# A minibinder for a Vagococcus NAD(P)-dependent oxidoreductase

The binder covers a largely hydrophobic surface of an NAD(P)-dependent oxidoreductase from Vagococcus: an exposed β-strand with helices on either side. All structures and outcomes here are computed predictions about the interface, not measurements.

Target sequence: MKILITGASGNIGLNITEYLLKNHEVVATDINLEPLTKKFLNFNNIIIQKLDITDQESCHHLVNDNFDWVIHLGGIPHPDSSFEELLELNIRGTYNILDSLVGN

Starting binder, 88 residues: MTKKIITAVSLEDLPAIMQLVEEFAEEKGAAPAIPGSDDPEEAKKAAREKVKESKESSDGERDTIFLFPTGSMSDDDAIELIAELVDQ

The two are predicted to dock like this:
């Protein structure tokens, strides 16, 4: 299967990506790619791609691929973020992902 | 081509994200899989049943949106559930 992961550089994202790469193709996305490139650079079944989920245009480009599963982890709290920053990331980002991918 | 979407949410965001998922279900014909309980074991059970139902559906397969409250469980529990749902 082909699987999209947003927020893939977080703890959950890194572990799910490692698990799924055993049997699947993964497009792993985040704003900060360093954890992904450090862990998965030598895999041939991963695409590591920068994605800012608060940028609607960037999310709309995701419709150019066919995914069987989307794992949206961008709604996970970041310990250093203010409440208002978490609302922007979590609510707007989730809207952009759903708007780009549902029924498309 | 239909897809299954897992949306991981905090407990703080859950009401707003539930509203988004319900709106997308109505407007775009997606199937929502929203937990009826804040108990993590009940939420996991409901998610497993919904994946089973979506695999058994033969007609007009819709996108399915799972709402997954990560704030109610450990990261290890969340990882295990997501892995199980994808490979079920």

Binder strand 1 pairs with the backbone of target D68, V70 and H72. Binder helix 1 lies against the target helix carrying T94, Y95 and L98, while binder helix 3 covers target I12, I16 and Y19. Each trial makes substitutions in the baseline, the best binder so far.

## Helix 1 and the wider hydrophobic face

Trial 1 introduces V9L, V21L and F24M, and the predicted hold on the target is looser. Binder L21 settles against target T94 and L98, but L9 only grazes the surface and M24 lacks the phenylalanine's contact with target D99. Binder D13 also loses its hydrogen bond to target N90. The new aliphatic packing may not repay these losses.

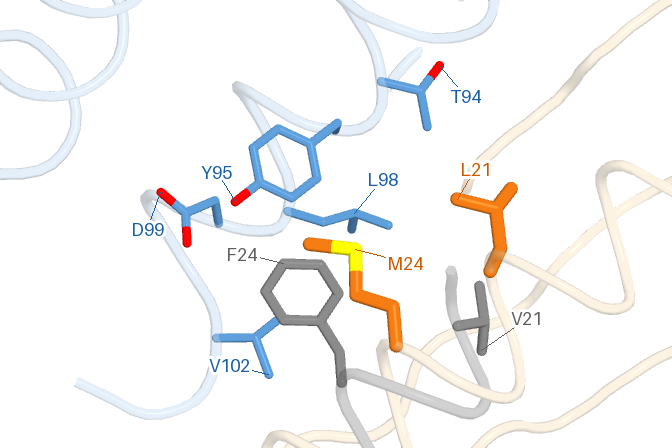
F24M and V21L beside target T94, Y95, L98 and D99, with old side chains gray, new ones orange and target residues blue. In every panel, a dashed line is a polar contact in that particular model; the discussion ignores those that don't recur across predictions.

Per the model, trial 2's S10V, D13E and L85V probably impair recognition. Binder V85 meets target W69 and V10 makes no lasting contact, while the longer E13 gives up the hydrogen bond to target N90. The pose shifts, and binder K3 releases the backbone of target L101 and N104. Aspartate's shorter reach may suit position 13, though it is not tested alone.

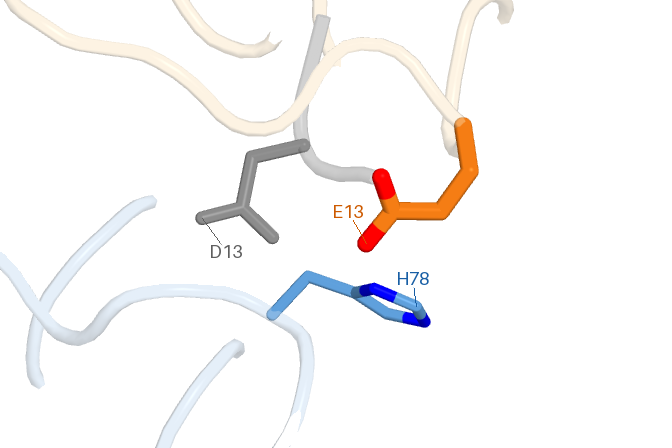
D13E near target H78, with the old binder laid onto the new pose.

When T7I, A47L and I79V are applied in trial 3, contact with the target should strengthen. Binder T7 only brushes target T94 and L98, whereas I7 rests firmly against them, plausibly because a nonpolar side chain suits this patch. Binder L47 makes no stable contact, and V79 retains target I12, N15 and I16. All three substitutions share the credit and enter the baseline.

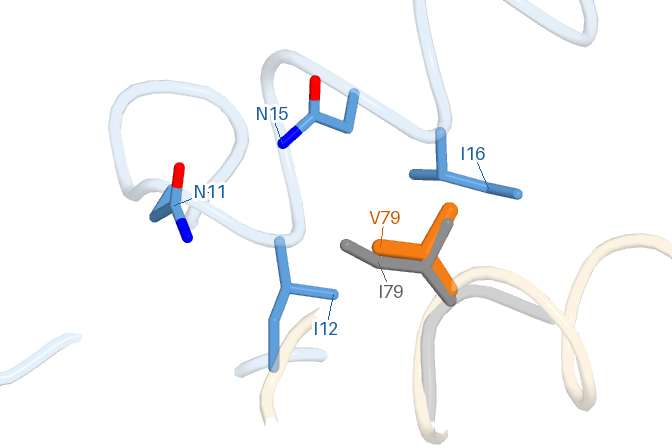
I79V among target N11, I12, N15 and I16.

## The paired strand and helix 3

The computed binding call for I5L, trial 4, is a loss. Leucine keeps target V70 and adds L101, but binder I7 comes off target L98. Moving the side chain's branch point may disturb the neighbouring packing.

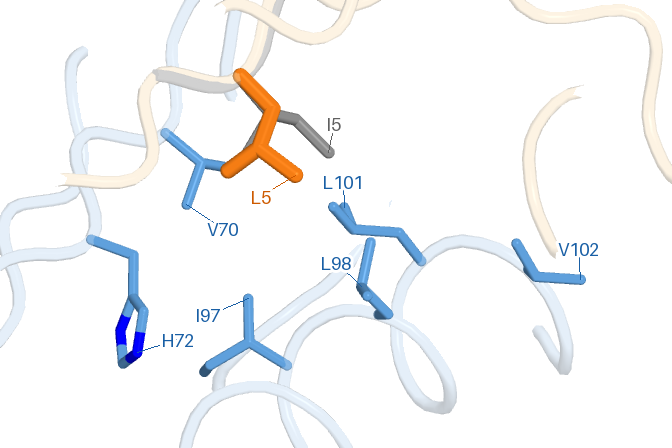
I5L beside target V70, L98 and L101.

Trial 5 evaluates D75S, and this binder is expected to bind as strongly as the baseline. Aspartate hydrogen-bonds to target N11 and leans on I12, while serine scarcely reaches either, so these contacts seem to contribute little. The baseline keeps D75.

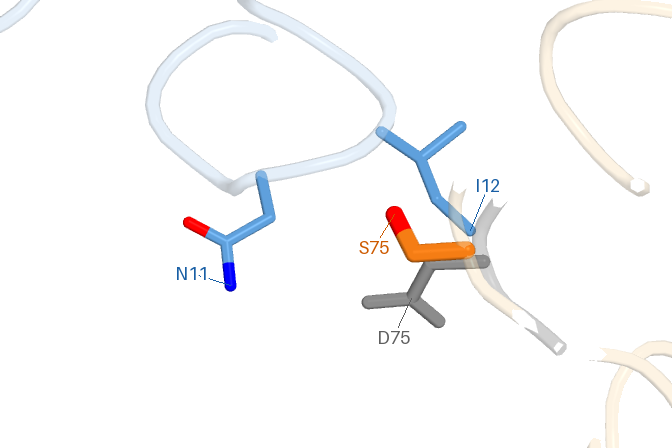
D75S next to target N11 and I12.

With I5T, I6V and L85V in place in trial 6, modelled binding is weaker than the baseline's. Strand pairing survives, and binder T5, V6 and V85 add contact with target L101, I71 and W69 respectively. However, binder K3 loses its hydrogen bond to target L101, and threonine's hydroxyl may be costly in such nonpolar surroundings.

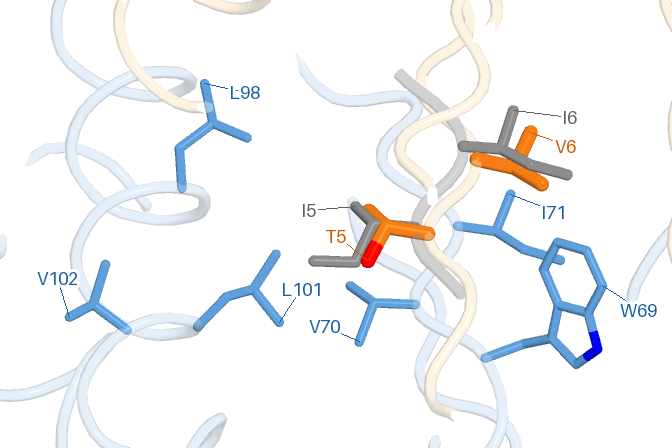
I6V and I5T against target W69, V70, I71 and L101.

Trial 7 makes A83M, and the predicted hold is neither tighter nor looser. Both side chains lie against target Y19, and the longer methionine finds no new partner. Alanine stays.

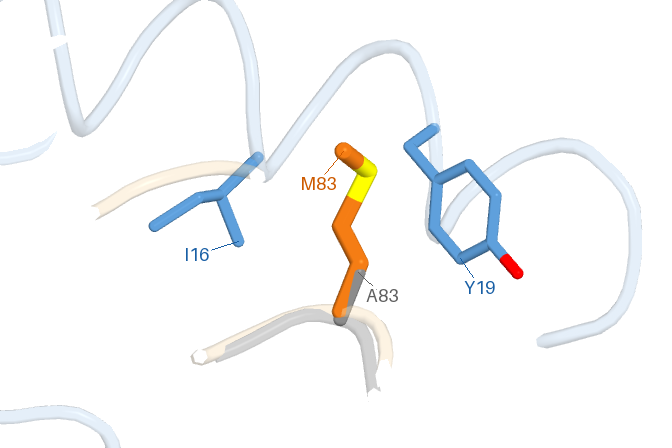
A83M beside target I16 and Y19.

According to the model, D76E in trial 8 probably leaves recognition intact. Neither acid engages the target steadily, and the charge is unchanged. The substitution is not carried forward.

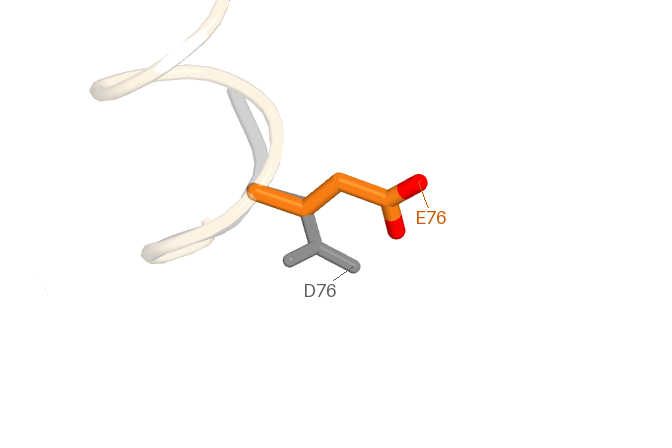
D76E, with no target residue near enough to draw.

## The flanking helices and the rim

When trial 9 applies K3A, L20Y and D87Q, contact is expected to weaken. Binder A3 cannot make lysine's hydrogen bonds to the backbone of target L101 and N104, and binder Q87 drops aspartate's bonds to target Y19 and H24. Binder Y20 keeps target Y95 and L98 but leaves T94. Any of these losses could matter.

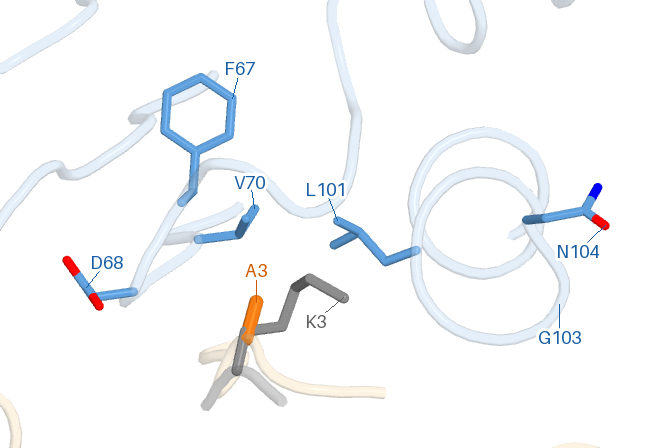
K3A near target D68, L101 and N104.

For A16D in trial 10, the predicted binding call is no change. Alanine skims target I91, and aspartate skims both L87 and I91, perhaps leaving its charge in water. The baseline retains A16.

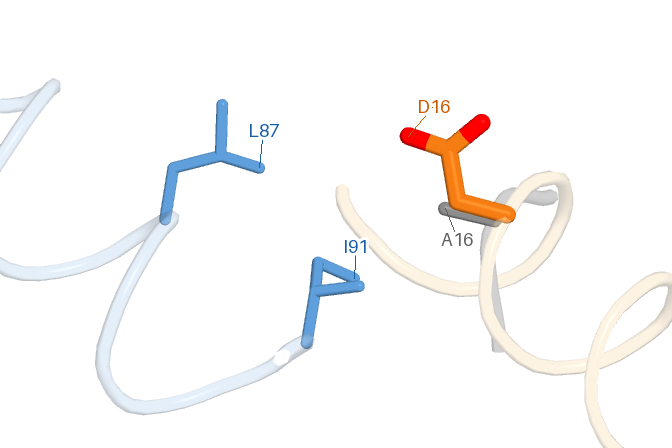
A16D beside target L87 and I91.

Trial 11 evaluates V79W, I82F and A83L, giving a binder predicted to bind more weakly than the baseline. Binder W79 trades target I12 for Y19, binder F82 trades target I71 for I12 and L73, and binder L83 stays on target Y19. The hydrogen bond from binder D75 to target N11 disappears. The rings may be too bulky for helix 3 to sit well.

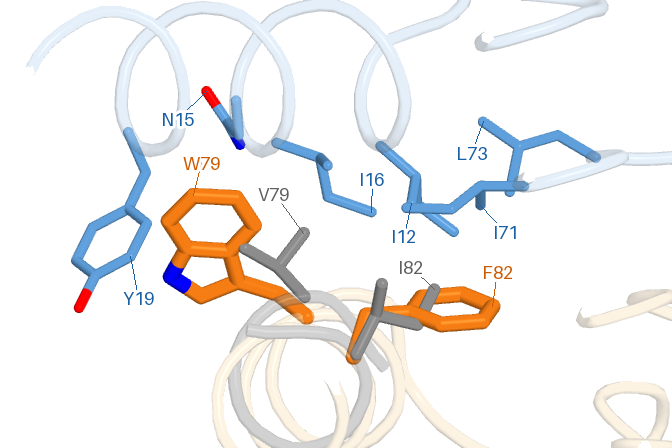
V79W and I82F among target I12, I16, Y19, I71 and L73.

With K28N in place in trial 12, computed binding is stronger than the baseline's. The shorter, neutral asparagine largely withdraws from target V102, and binder L20 leaves target L98. Meanwhile binder I5 gains target L98, binder E12 meets target F83, and binder D13 hydrogen-bonds to target H78. Helix 1 may settle differently, since the local contact does not explain the gain. K28N joins the baseline.

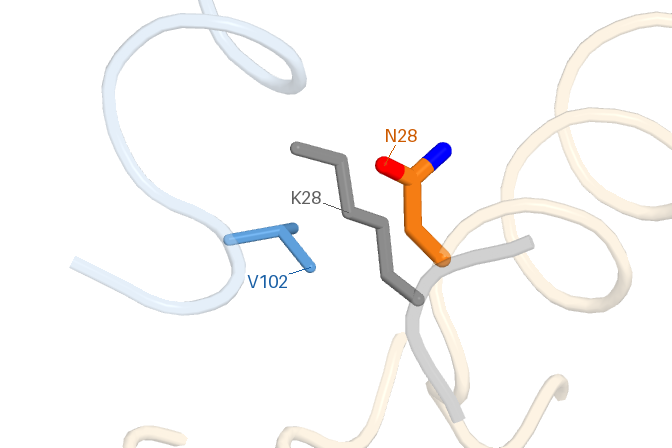
K28N next to target V102.

## Strand 1 and its surroundings

Trial 13 combines K4R, I5L and G36D, and the predicted hold is far looser. Binder R4 still lies on target W69 but loses its backbone bond to D68, while binder position 36 stays out of contact. Binder L5 exchanges target L98 for L101, and binder I7 also loses target L98, suggesting the same disturbance as in trial 4.

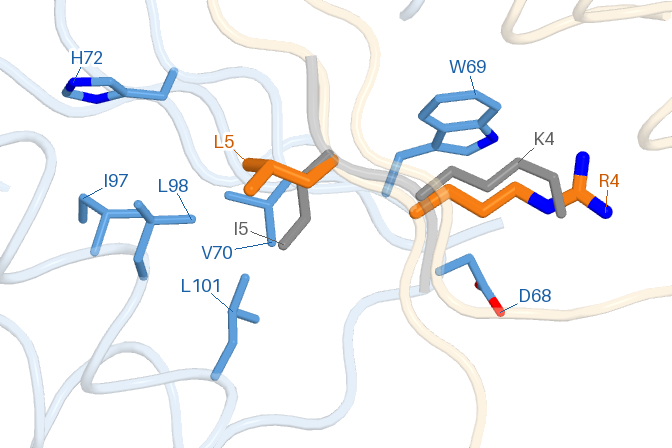
I5L and K4R beside target D68, W69, V70, L98 and L101.

Per the model, I5L alone in trial 14 probably impairs recognition severely. Binder positions 5 and 7 both lose target L98, and binder K3 no longer hydrogen-bonds to target L101. This substitution is thus enough for a large predicted loss. As the isomers are similarly hydrophobic, shape is the likely cause.

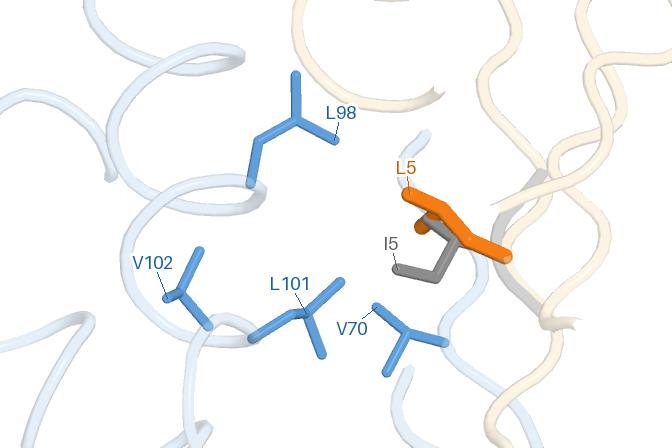
I5L among target V70, L98, L101 and V102.

When K4R, I5L and A30L are applied in trial 15, modelled contact weakens greatly. Binder R4 preserves the strand pairing, and L30 loses a faint touch on target V102. Here binder L5 keeps target L98 while adding L101, yet binder I7 again loses target L98, a feature of every design carrying I5L.

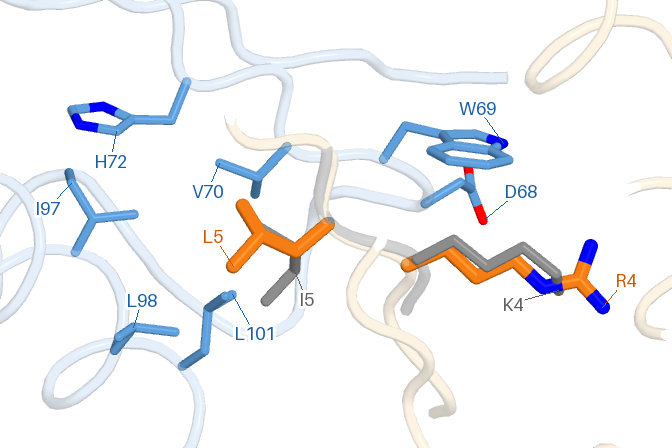
I5L and K4R near target W69, V70, L98 and L101.

The computed call for trial 16's A8S, I65V and V86I is a large loss. Binder S8 keeps alanine's contacts and I86 adds target I71, but the shorter binder V65 no longer reaches target L98. Binder I5 also leaves target V70. Thinner central packing is a plausible cause, though no substitution is isolated.

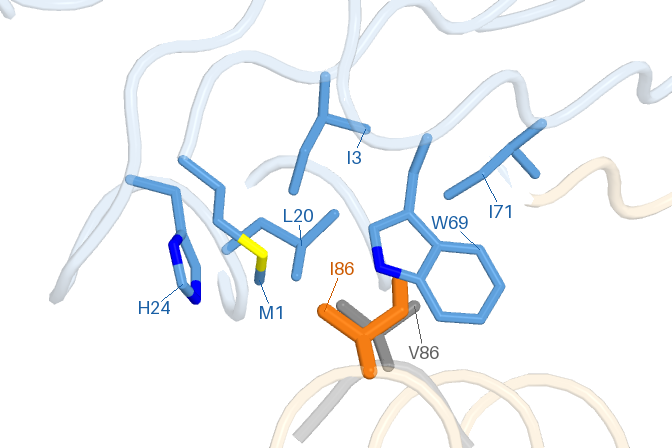
V86I beside target L20, W69 and I71.

Trial 17 evaluates P32A, K55E and E84F, and the result is expected to bind more weakly than the baseline. Of the original residues, only binder K55 even grazes the target, at W69, and no replacement makes lasting contact. Binder I5 slips off target V70 and binder V51 off target W69, but the direct contacts do not explain why.

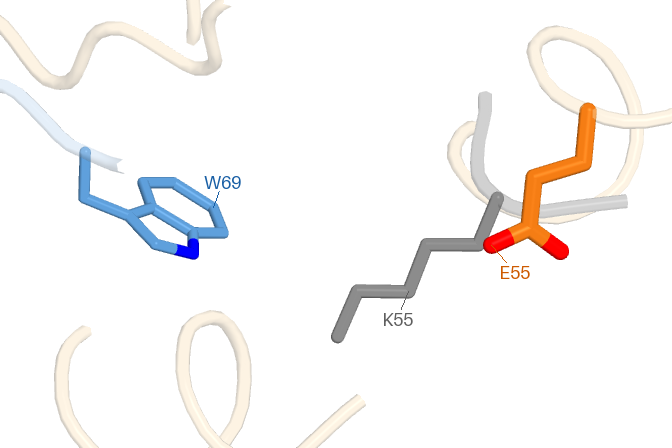
K55E near target W69.

With A8N, A16L and V79L in place in trial 18, predicted binding is far weaker than the baseline's. Binder N8 retains the backbone bond to target H72, but binder L16 loses target L87 and binder L79 loses target I12. Binder I5 comes away from target V70 and L98. The larger side chains may together hold the surfaces apart.

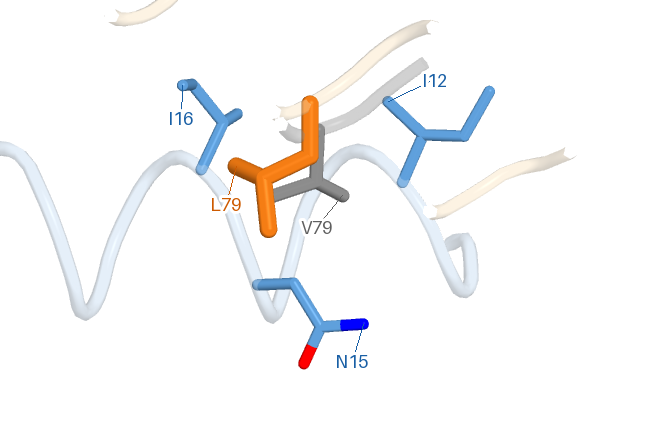
V79L against target I12, N15 and I16.

## The whole interface

The best design overall carries T7I, K28N, A47L and I79V. Its interface is confidently modelled, and it is predicted to bind better than the starting binder.

Final sequence: MTKKIIIAVSLEDLPAIMQLVEEFAEENGAAPAIPGSDDPEEAKKALREKVKESKESSDGERDTIFLFPTGSMSDDDAVELIAELVDQ

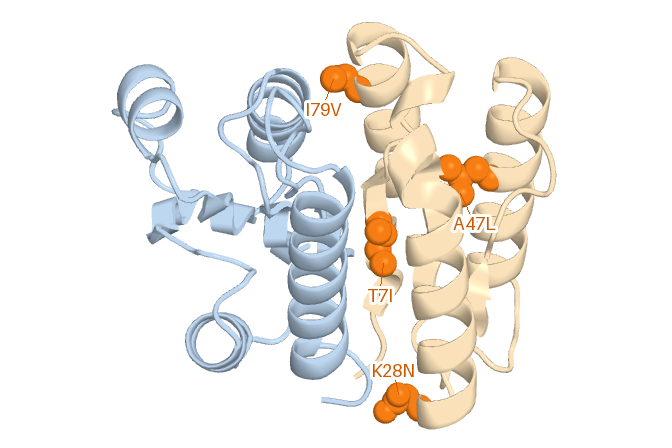
The final complex, with the target pale blue, the binder pale orange and side chains that differ from the start as orange spheres.

The predictions favor a binder strand whose positions 4, 6 and 8 pair with the target backbone, supported by close hydrophobic packing around target L98. Isoleucine at binder position 5 has the clearest support, while the evidence for I7 and I65 comes from combined substitutions. On the flanks, the favored binder has F24, a compact V79 and an aliphatic I82, with asparagine preferred to lysine at 28. It also keeps the hydrogen-bonding side chains of K3, D13 and D87.

The binder tolerates A16D, D75S, D76E and A83M individually, without predicted benefit. The predictions argue against leucine at binder position 5 and, less certainly, against shortening I65, removing the hydrogen bonds of K3, D13 or D87, or crowding positions 79 and 82 with aromatic rings.